The binder covers a patch of its target where a largely hydrophobic helix face meets neighbouring strands and loops, with charged and polar residues around the rim. The target is the Activator of Hsp90 ATPase homologue 1/2-like C-terminal domain-containing protein from Arenimonas malthae, possibly just one domain of it. All structures and binding outcomes here are computed, and none has been measured.

Target sequence: MGKEVVLAAAPARVFAALVEPAQLTAFWPFTAVESSGVVGGPIVFHGEVGGEAFTDHGVIEAFEPARHFRYRYWSTNHGTEDRPENRMVVDYRLQAEGEGCRLSVTHENLLDAGRVAMMGGVWDYLLGQLRSHVESASVG

Starting binder sequence: SDIVMRVKVLLVMMSPPQIRKILRKLRKAKEESGEDDELLNEIIEMVEEILEELEEAEEEEEEEESN

A model of the two together, with the target as the first chain:
Amino acid sequence: MGKEVVLAAAPARVFAALVEPAQLTAFWPFTAVESSGVVGGPIVFHGEVGGEAFTDHGVIEAFEPARHFRYRYWSTNHGTEDRPENRMVVDYRLQAEGEGCRLSVTHENLLDAGRVAMMGGVWDYLLGQLRSHVESASVG
Amino acid sequence: SDIVMRVKVLLVMMSPPQIRKILRKLRKAKEESGEDDELLNEIIEMVEEILEELEEAEEEEEEEESN
């Protein structure tokens, strides 16, 4: 799955929104995020739905301010064993475009054709929430 | 509603058995409330749609193998 959008916010602002736990929980549906902020270090997402808590366990693979953020992760809710071949990857690449940012996202190794089919619409929603977050703060 | 989409974001990543567990809890909550909760109904319908999409993909793969 891959998406590309142009945001009316500088790459540094978009990057901060994607990597800072306090920002992520403000616009995306996680209850908590814990991030080491270093390549090779952990990044952990917590969520709850229908009274059921879950945890996404990730390792940061790229952390280049205003340019590149990537992590590989596995969740107890995926229905798989925590093995390298079952981990999923989220990759964000940022480029300056005028005074804005071209953001490219890929979400790889989704393992299920139905999930692949639905994930495009899910990312459209997530990117819309990100846009609202970063563009509302850029006014002024 | 925005709440329905926020729940969908979380559910799409789950396995069908886990989604079915959540669906059972939602249906039980609806029965126990005794009220017609429009938001709860929308969430239940969305959860059912996710399961149908995942199950349809599995059925298509099985049919292709048997053909």

The binder is a 67-residue minibinder with three helices. Helix 1 lies against target Pro29, Val49, Val122 and Tyr125, and the following loop reaches target Asn77 and Arg115. Helix 2 faces target Val49 and Glu52, and helix 3 crosses target Met118. Mutations are always in the binder, and each mutant is built on and compared with the baseline, the best design up to that point.

With D2G+V7P+V9T+I50V included, the binder is predicted to fall far short of the baseline. The mutant has no reliable pose, so its contacts are unknown. In the baseline, binder Asp2 hydrogen-bonds to target Tyr125, Val9 sits among hydrophobic target residues and Ile50 meets target Met118. Proline in the middle of helix 1 could disrupt the helix, though its effect is not isolated.

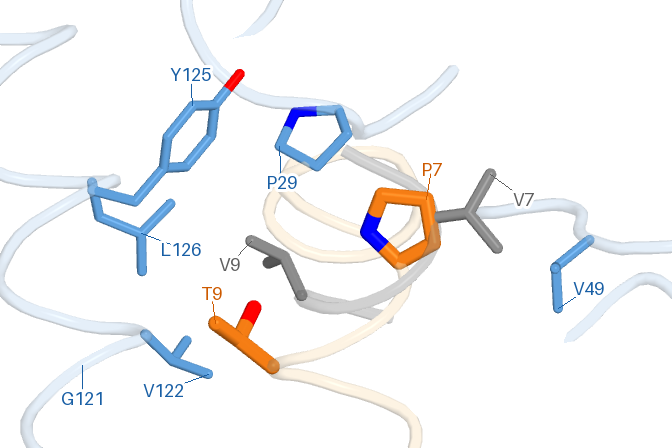
V9T and V7P laid onto the earlier pose near target Pro29, Val49 and Tyr125, with old side chains gray, new ones orange and target residues blue. In every panel, a dashed line is a polar contact in that particular model; some don't hold up in repeat predictions, and the text doesn't count them.

R6K+K8F is expected to lower affinity for the target. Binder Arg6 lies against target Pro29 and Tyr125, whereas Lys6 keeps only Pro29. Position 8, previously without a steady partner, now puts a phenylalanine on target Met118 and Val122. The added hydrophobic contact brings no net benefit here, and the drop cannot be assigned to either mutation.

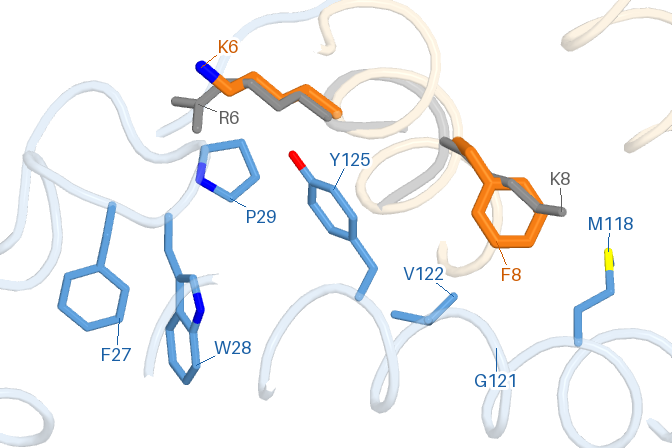
R6K and K8F near target Pro29, Met118, Val122 and Tyr125.

Consider V9T+P16I, which leaves predicted binding about where it is. Binder Thr9 keeps valine's contacts with target Pro29, Val122 and Leu126 but gives up Tyr125, while Ile16 only grazes target Arg115. Threonine is branched like valine and similar in size, which may explain why the site accepts it.

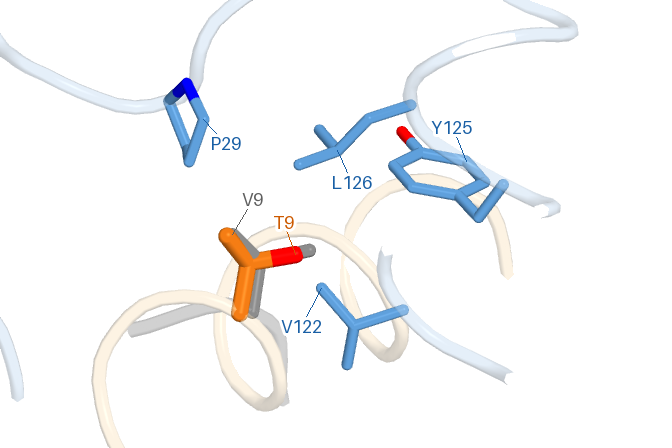
V9T among target Pro29, Val122, Tyr125 and Leu126.

According to the prediction, the K8F+I50M mutant binds worse than the baseline. Binder Phe8 again reaches target Met118 and Val122, and Met50 takes over isoleucine's contact with Met118. Further along, binder Met13 loses target His78 and His107 and its backbone hydrogen bond to target Arg115. The cost may therefore lie in how the loop settles, away from the mutated side chains.

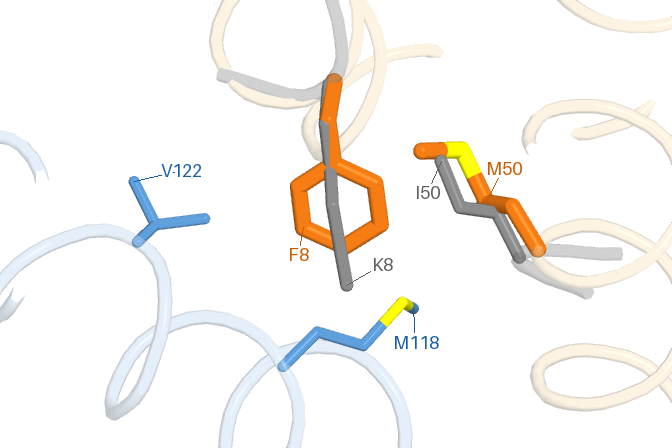
K8F and I50M beside target Met118 and Val122.

With L26F+A57V in place, the modelled binder plausibly binds better. Binder Leu26 has no steady target contact, but the larger Phe26 reaches target Val49. Val57 loses the contact that alanine makes with target Ala113. An aromatic ring covering a hydrophobic strand residue is the likelier source of the gain, although neither mutation is tested alone. Both are carried into the new baseline.

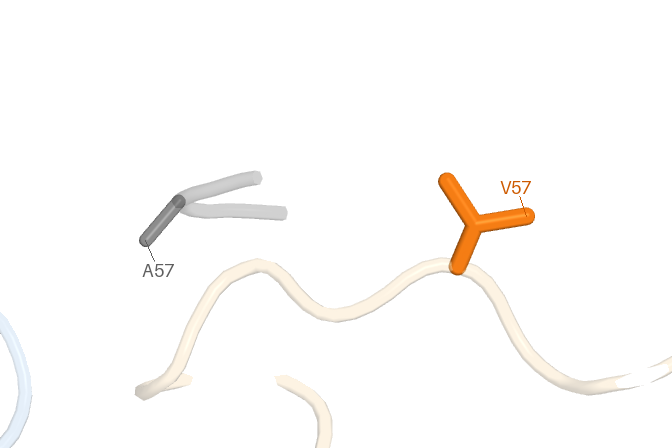
A57V, with the old binder laid onto the new pose and no target residue close enough to draw.

Carrying R6Y+K21E+K25V+E53D, the binder is predicted to trail the baseline by a wide margin. No dependable pose emerges. In the baseline, binder Lys21 and Lys25 both form salt bridges with target Glu52; the mutations remove these and put a like charge at position 21. That is a reasonable suspect, but binder Arg6, on target Pro29 and Tyr125, and Glu53, on target Gly114 and Met118, are replaced too.

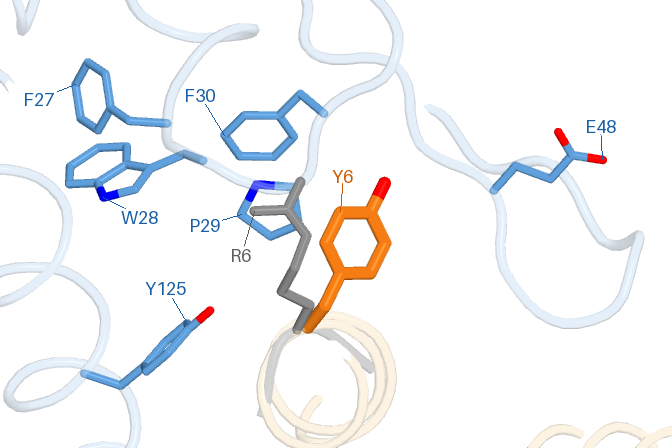
R6Y near target Trp28, Pro29 and Tyr125.

R6E+K8M+V9L+L10F is expected to lower affinity sharply. Locally, little looks amiss: binder Glu6 hydrogen-bonds to target Tyr125, Met8 adds target Met118, Leu9 trades target Tyr125 for Val122, and Phe10 extends to target Phe30, Gly47 and Val49. However, binder Val12 loses target Val122, and Met13 loses target His78 and His107. The bulkier face of helix 1 may shift how its end is seated.

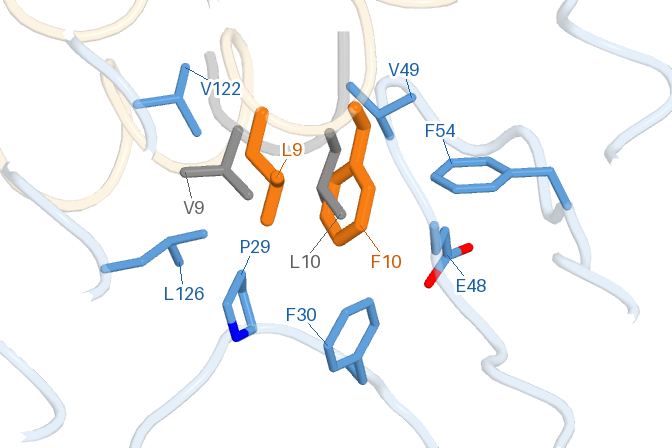
L10F and V9L near target Pro29, Phe30, Val49, Phe54 and Val122.

Take S15E+Q18G, which makes predicted binding much worse. Binder Ser15 forms a backbone-to-backbone hydrogen bond with target Asn77. Glu15 lacks it, instead touching target His78 and Gly79 and forming a salt bridge with Arg115. Gly18 gives up glutamine's faint contacts with target Glu52 and Asn77. The new salt bridge may be a poor exchange for the backbone bond, and glycine could also loosen helix 2.

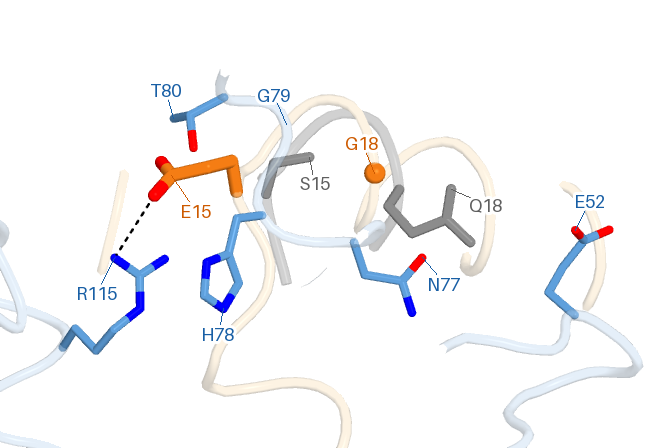
S15E and Q18G near target Glu52, Asn77, His78 and Arg115.

In the prediction, the M13F+K21A mutant binds far worse than the baseline. Binder Met13 fills a pocket lined by target His78, Met88, His107, Leu110, Arg115 and Met119. Phe13 keeps only Met88, His107 and Met119, suggesting that a rigid ring fits poorly. Ala21 also forfeits the salt bridge to target Glu52, so either mutation could be responsible.

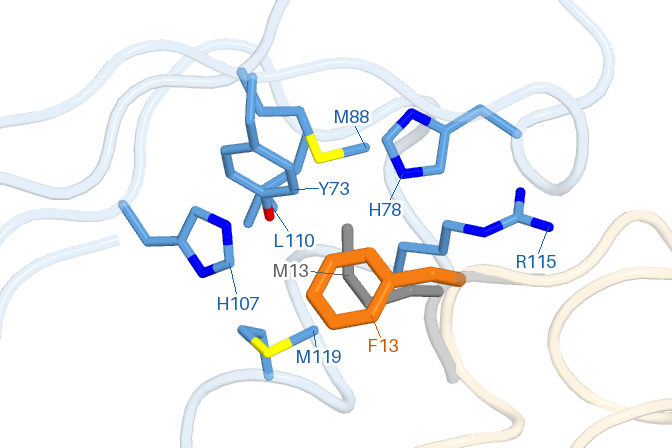
M13F among target His78, Met88, His107, Leu110, Arg115 and Met119.

With R6K+M13L+P16I+I50M in place, the computed interface points to better binding. Binder Leu13 holds on to target Met88, Leu110, Arg115 and Met119 while releasing His78 and His107, so those histidine contacts appear dispensable. Lys6 retains target Pro29 and Tyr125, Met50 stays on target Met118, and Ile16 just brushes target Arg115. Leucine may suit the pocket while being less flexible than methionine, but the contacts do not clearly explain the gain. All four mutations join the baseline, including R6K and I50M, which fare worse alongside K8F.

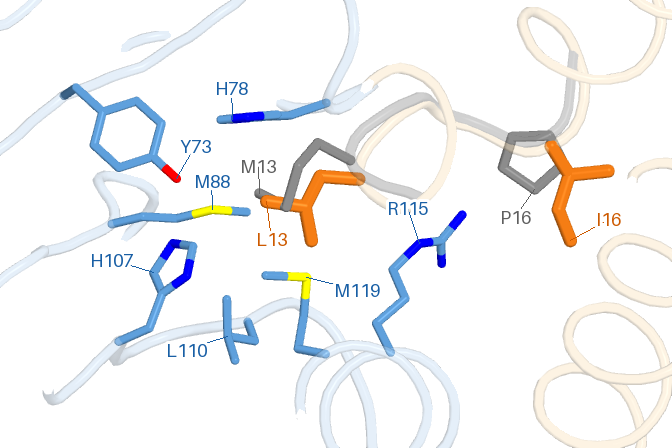
M13L and P16I near target Met88, Leu110, Arg115 and Met119.

With L10Y+I16K+E53Q+E61V included, the binder is predicted to underperform the baseline. Binder Tyr10 keeps leucine's contacts with target Pro29, Val49 and Phe54, adds Gly47 and hydrogen-bonds to the Pro29 backbone. Lys16 and Gln53 contact much what their predecessors do, and Val61 loses a marginal touch on target Asp112 and Ala113. Binder Lys6 slips off target Tyr125 and Leu54 off target Gly114, hinting at a less favorable seating.

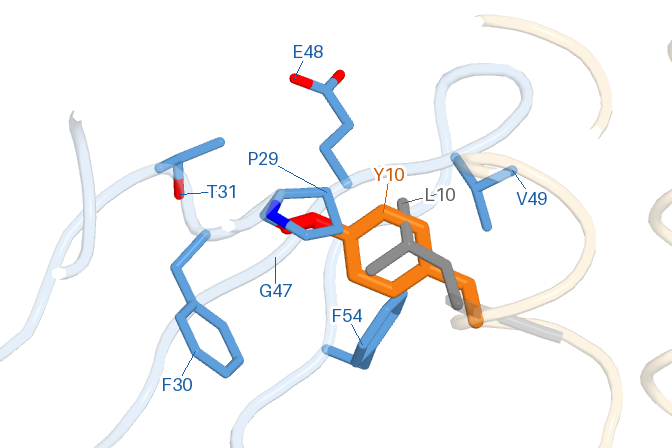
L10Y near target Pro29, Gly47, Val49 and Phe54.

V9T+Q18A is expected to leave affinity essentially intact. Binder Thr9 once more keeps target Pro29, Val122 and Leu126 without Tyr125. Ala18 loses the hydrogen bond that Gln18 makes to target Asn77 in this baseline. That side-chain bond seems to contribute little, and alanine, unlike glycine, is well suited to a helix.

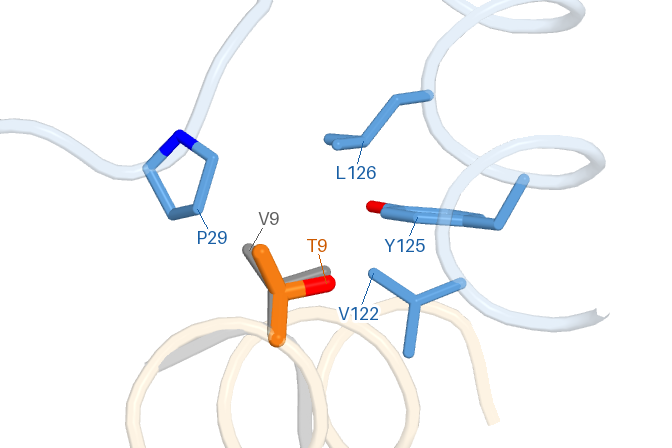
V9T beside target Pro29, Val122, Tyr125 and Leu126.

Consider V9K+L10E+I16T+E61V, which greatly worsens predicted binding. Binder Lys9 lies among target Pro29, Phe30, Val122 and Leu126, and Glu10 stays on target Val49 and Phe54 but loses Pro29. Both put charge against hydrophobic surface, probably at a high cost in lost hydration. Thr16 gains a hydrogen bond to target Arg115 without rescuing the mutant, and Val61 has no steady partner.

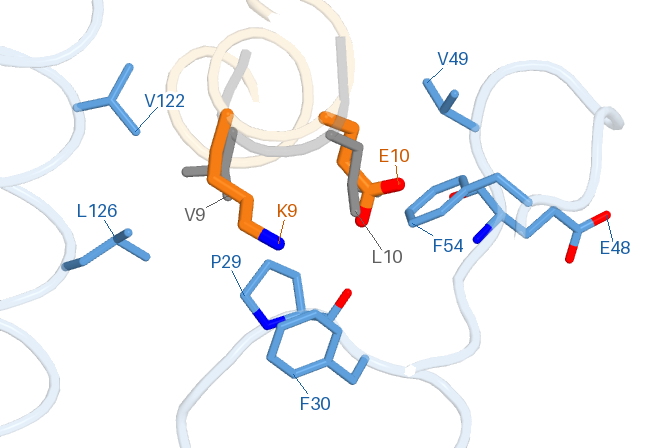
V9K and L10E near target Pro29, Val49, Phe54, Val122 and Leu126.

According to the prediction, the L10F+M14A+I22F+V57Q mutant binds less well than the baseline. Binder Ala14 keeps the backbone hydrogen bond to target Arg115 but no longer reaches target Phe54, which Phe22 now touches. Phe10 spreads onto target Phe30 and Gly47, and Gln57 hydrogen-bonds to the backbone of target Gly114. Meanwhile, binder Lys6, Leu11 and Leu13 lose target Tyr125, Val49 and Arg115, respectively, so the new contacts may come at the expense of established ones.

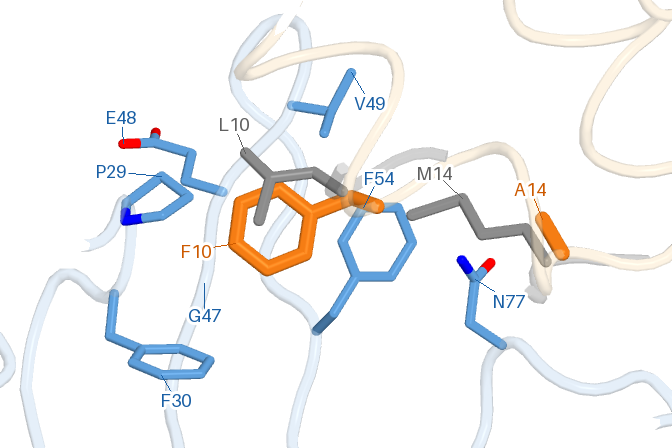
L10F and M14A near target Phe30, Val49, Phe54 and Asn77.

With V12I+S15R+E53S+E61L in place, the modelled binder plausibly binds worse. Binder Ile12 retains the backbone bond to target Arg115 but loses target Val122. Arg15 keeps the backbone bond to target Asn77 and adds His78 and Gly79. Ser53 hardly reaches target Met118, and Leu61 has no steady contact. Binder Leu13 also loses target Leu110 and Arg115, suggesting that larger neighbours unsettle it in its pocket.

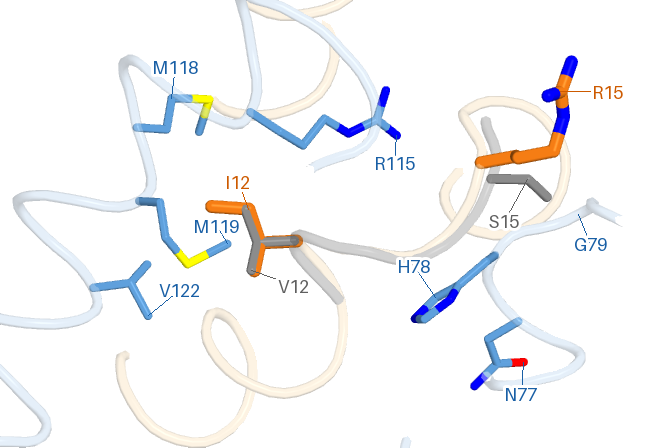
V12I and S15R near target Asn77, His78, Arg115 and Val122.

Carrying M5F+M50F, the binder is predicted to fall well below the baseline. Each phenylalanine keeps the partner of the methionine it replaces: target Tyr125 for position 5 and target Met118 for position 50. Yet binder Val12 loses target Met118, Leu13 loses target Arg115 and Leu54 loses target Gly114. One or both rings may prop the binder away from the target helix.

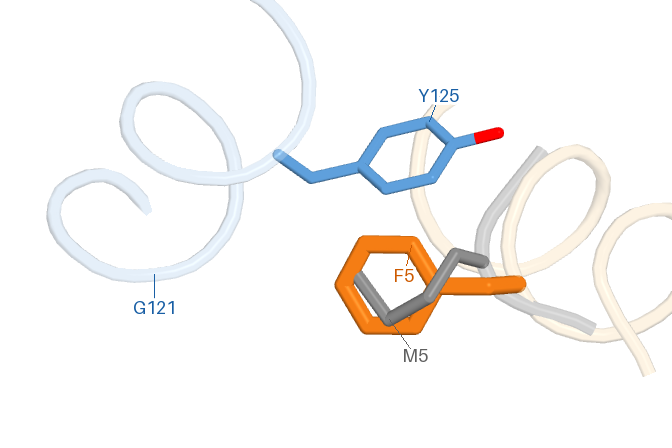
M5F beside target Gly121 and Tyr125.

K8F+K25N is expected to leave affinity about unchanged. Binder Asn25 replaces the salt bridge to target Glu52 with hydrogen bonds to Glu52 and the backbone of target Gly50, so a neutral polar group seems adequate here. Phe8 adds target Met118 to lysine's contact with Val122, while binder Lys6 loses target Tyr125. Phe8 is tolerated in this combination, but again brings no evident gain.

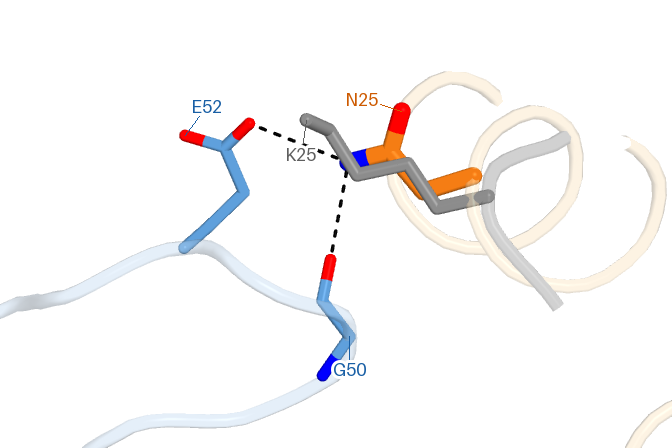
K25N beside target Gly50 and Glu52.

Take V7F+L10N, which weakens predicted binding. Binder Phe7 rests on target Val49, which valine only skims, but binder Phe26 loses that same residue, as though the rings compete. Asn10 hydrogen-bonds to the backbone of target Pro29 and stays on Val49 and Phe54, while giving up leucine's packing against Pro29. A polar amide is probably a poor match for this hydrophobic spot.

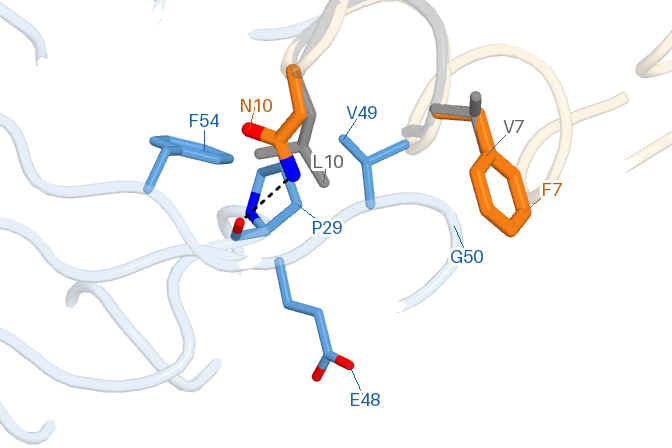
L10N and V7F near target Pro29, Val49 and Phe54.

The best design overall is the starting binder with R6K+M13L+P16I+L26F+I50M+A57V. It is predicted to bind better than the start, and its modelled interface is a confident one.

Final binder sequence: SDIVMKVKVLLVLMSIPQIRKILRKFRKAKEESGEDDELLNEIIEMVEEMLEELEEVEEEEEEEESN

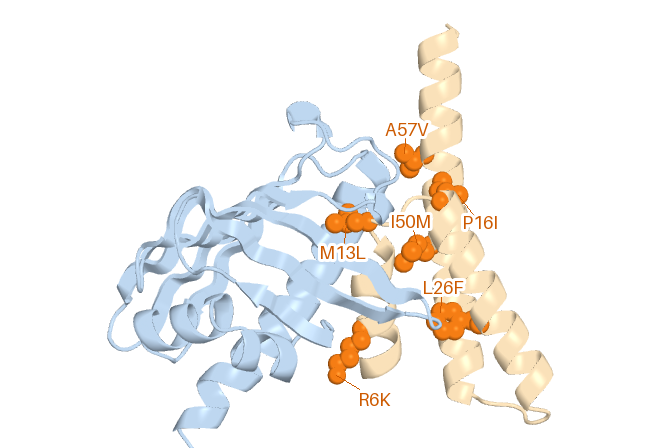
The final complex, with the target pale blue, the binder pale orange and side chains that differ from the start as orange spheres.

The predictions favor a core of moderately sized, uncharged side chains, though every lesson comes from mutations made in combination. Binder position 9 suits valine or threonine against target Pro29, Val122 and Leu126. Position 10 does best as leucine on target Pro29, Val49 and Phe54, as every mutant with an aromatic, polar or charged replacement fares worse. Val12 covers target Met118 and Val122, and position 13 suits leucine or methionine in the pocket of target Met88, Leu110, Arg115 and Met119. The backbone hydrogen bonds from binder positions 12 and 14 to target Arg115, and from 15 to target Asn77, are worth preserving.

Around that core, the predictions favor binder Phe26 on target Val49, Lys21 and a lysine or asparagine at 25 facing target Glu52, Asp2 and Met5 on target Tyr125, and Met50 and Leu54 on target Met118. They argue against charge at binder positions 9 and 10, proline within helix 1, glycine at 18, loss of Lys21, and rings at 13 or at 5 and 50 together. Extra contacts from a larger side chain often coincide with losses elsewhere, so the predictions favor keeping the whole interface seated over enlarging any one part of it.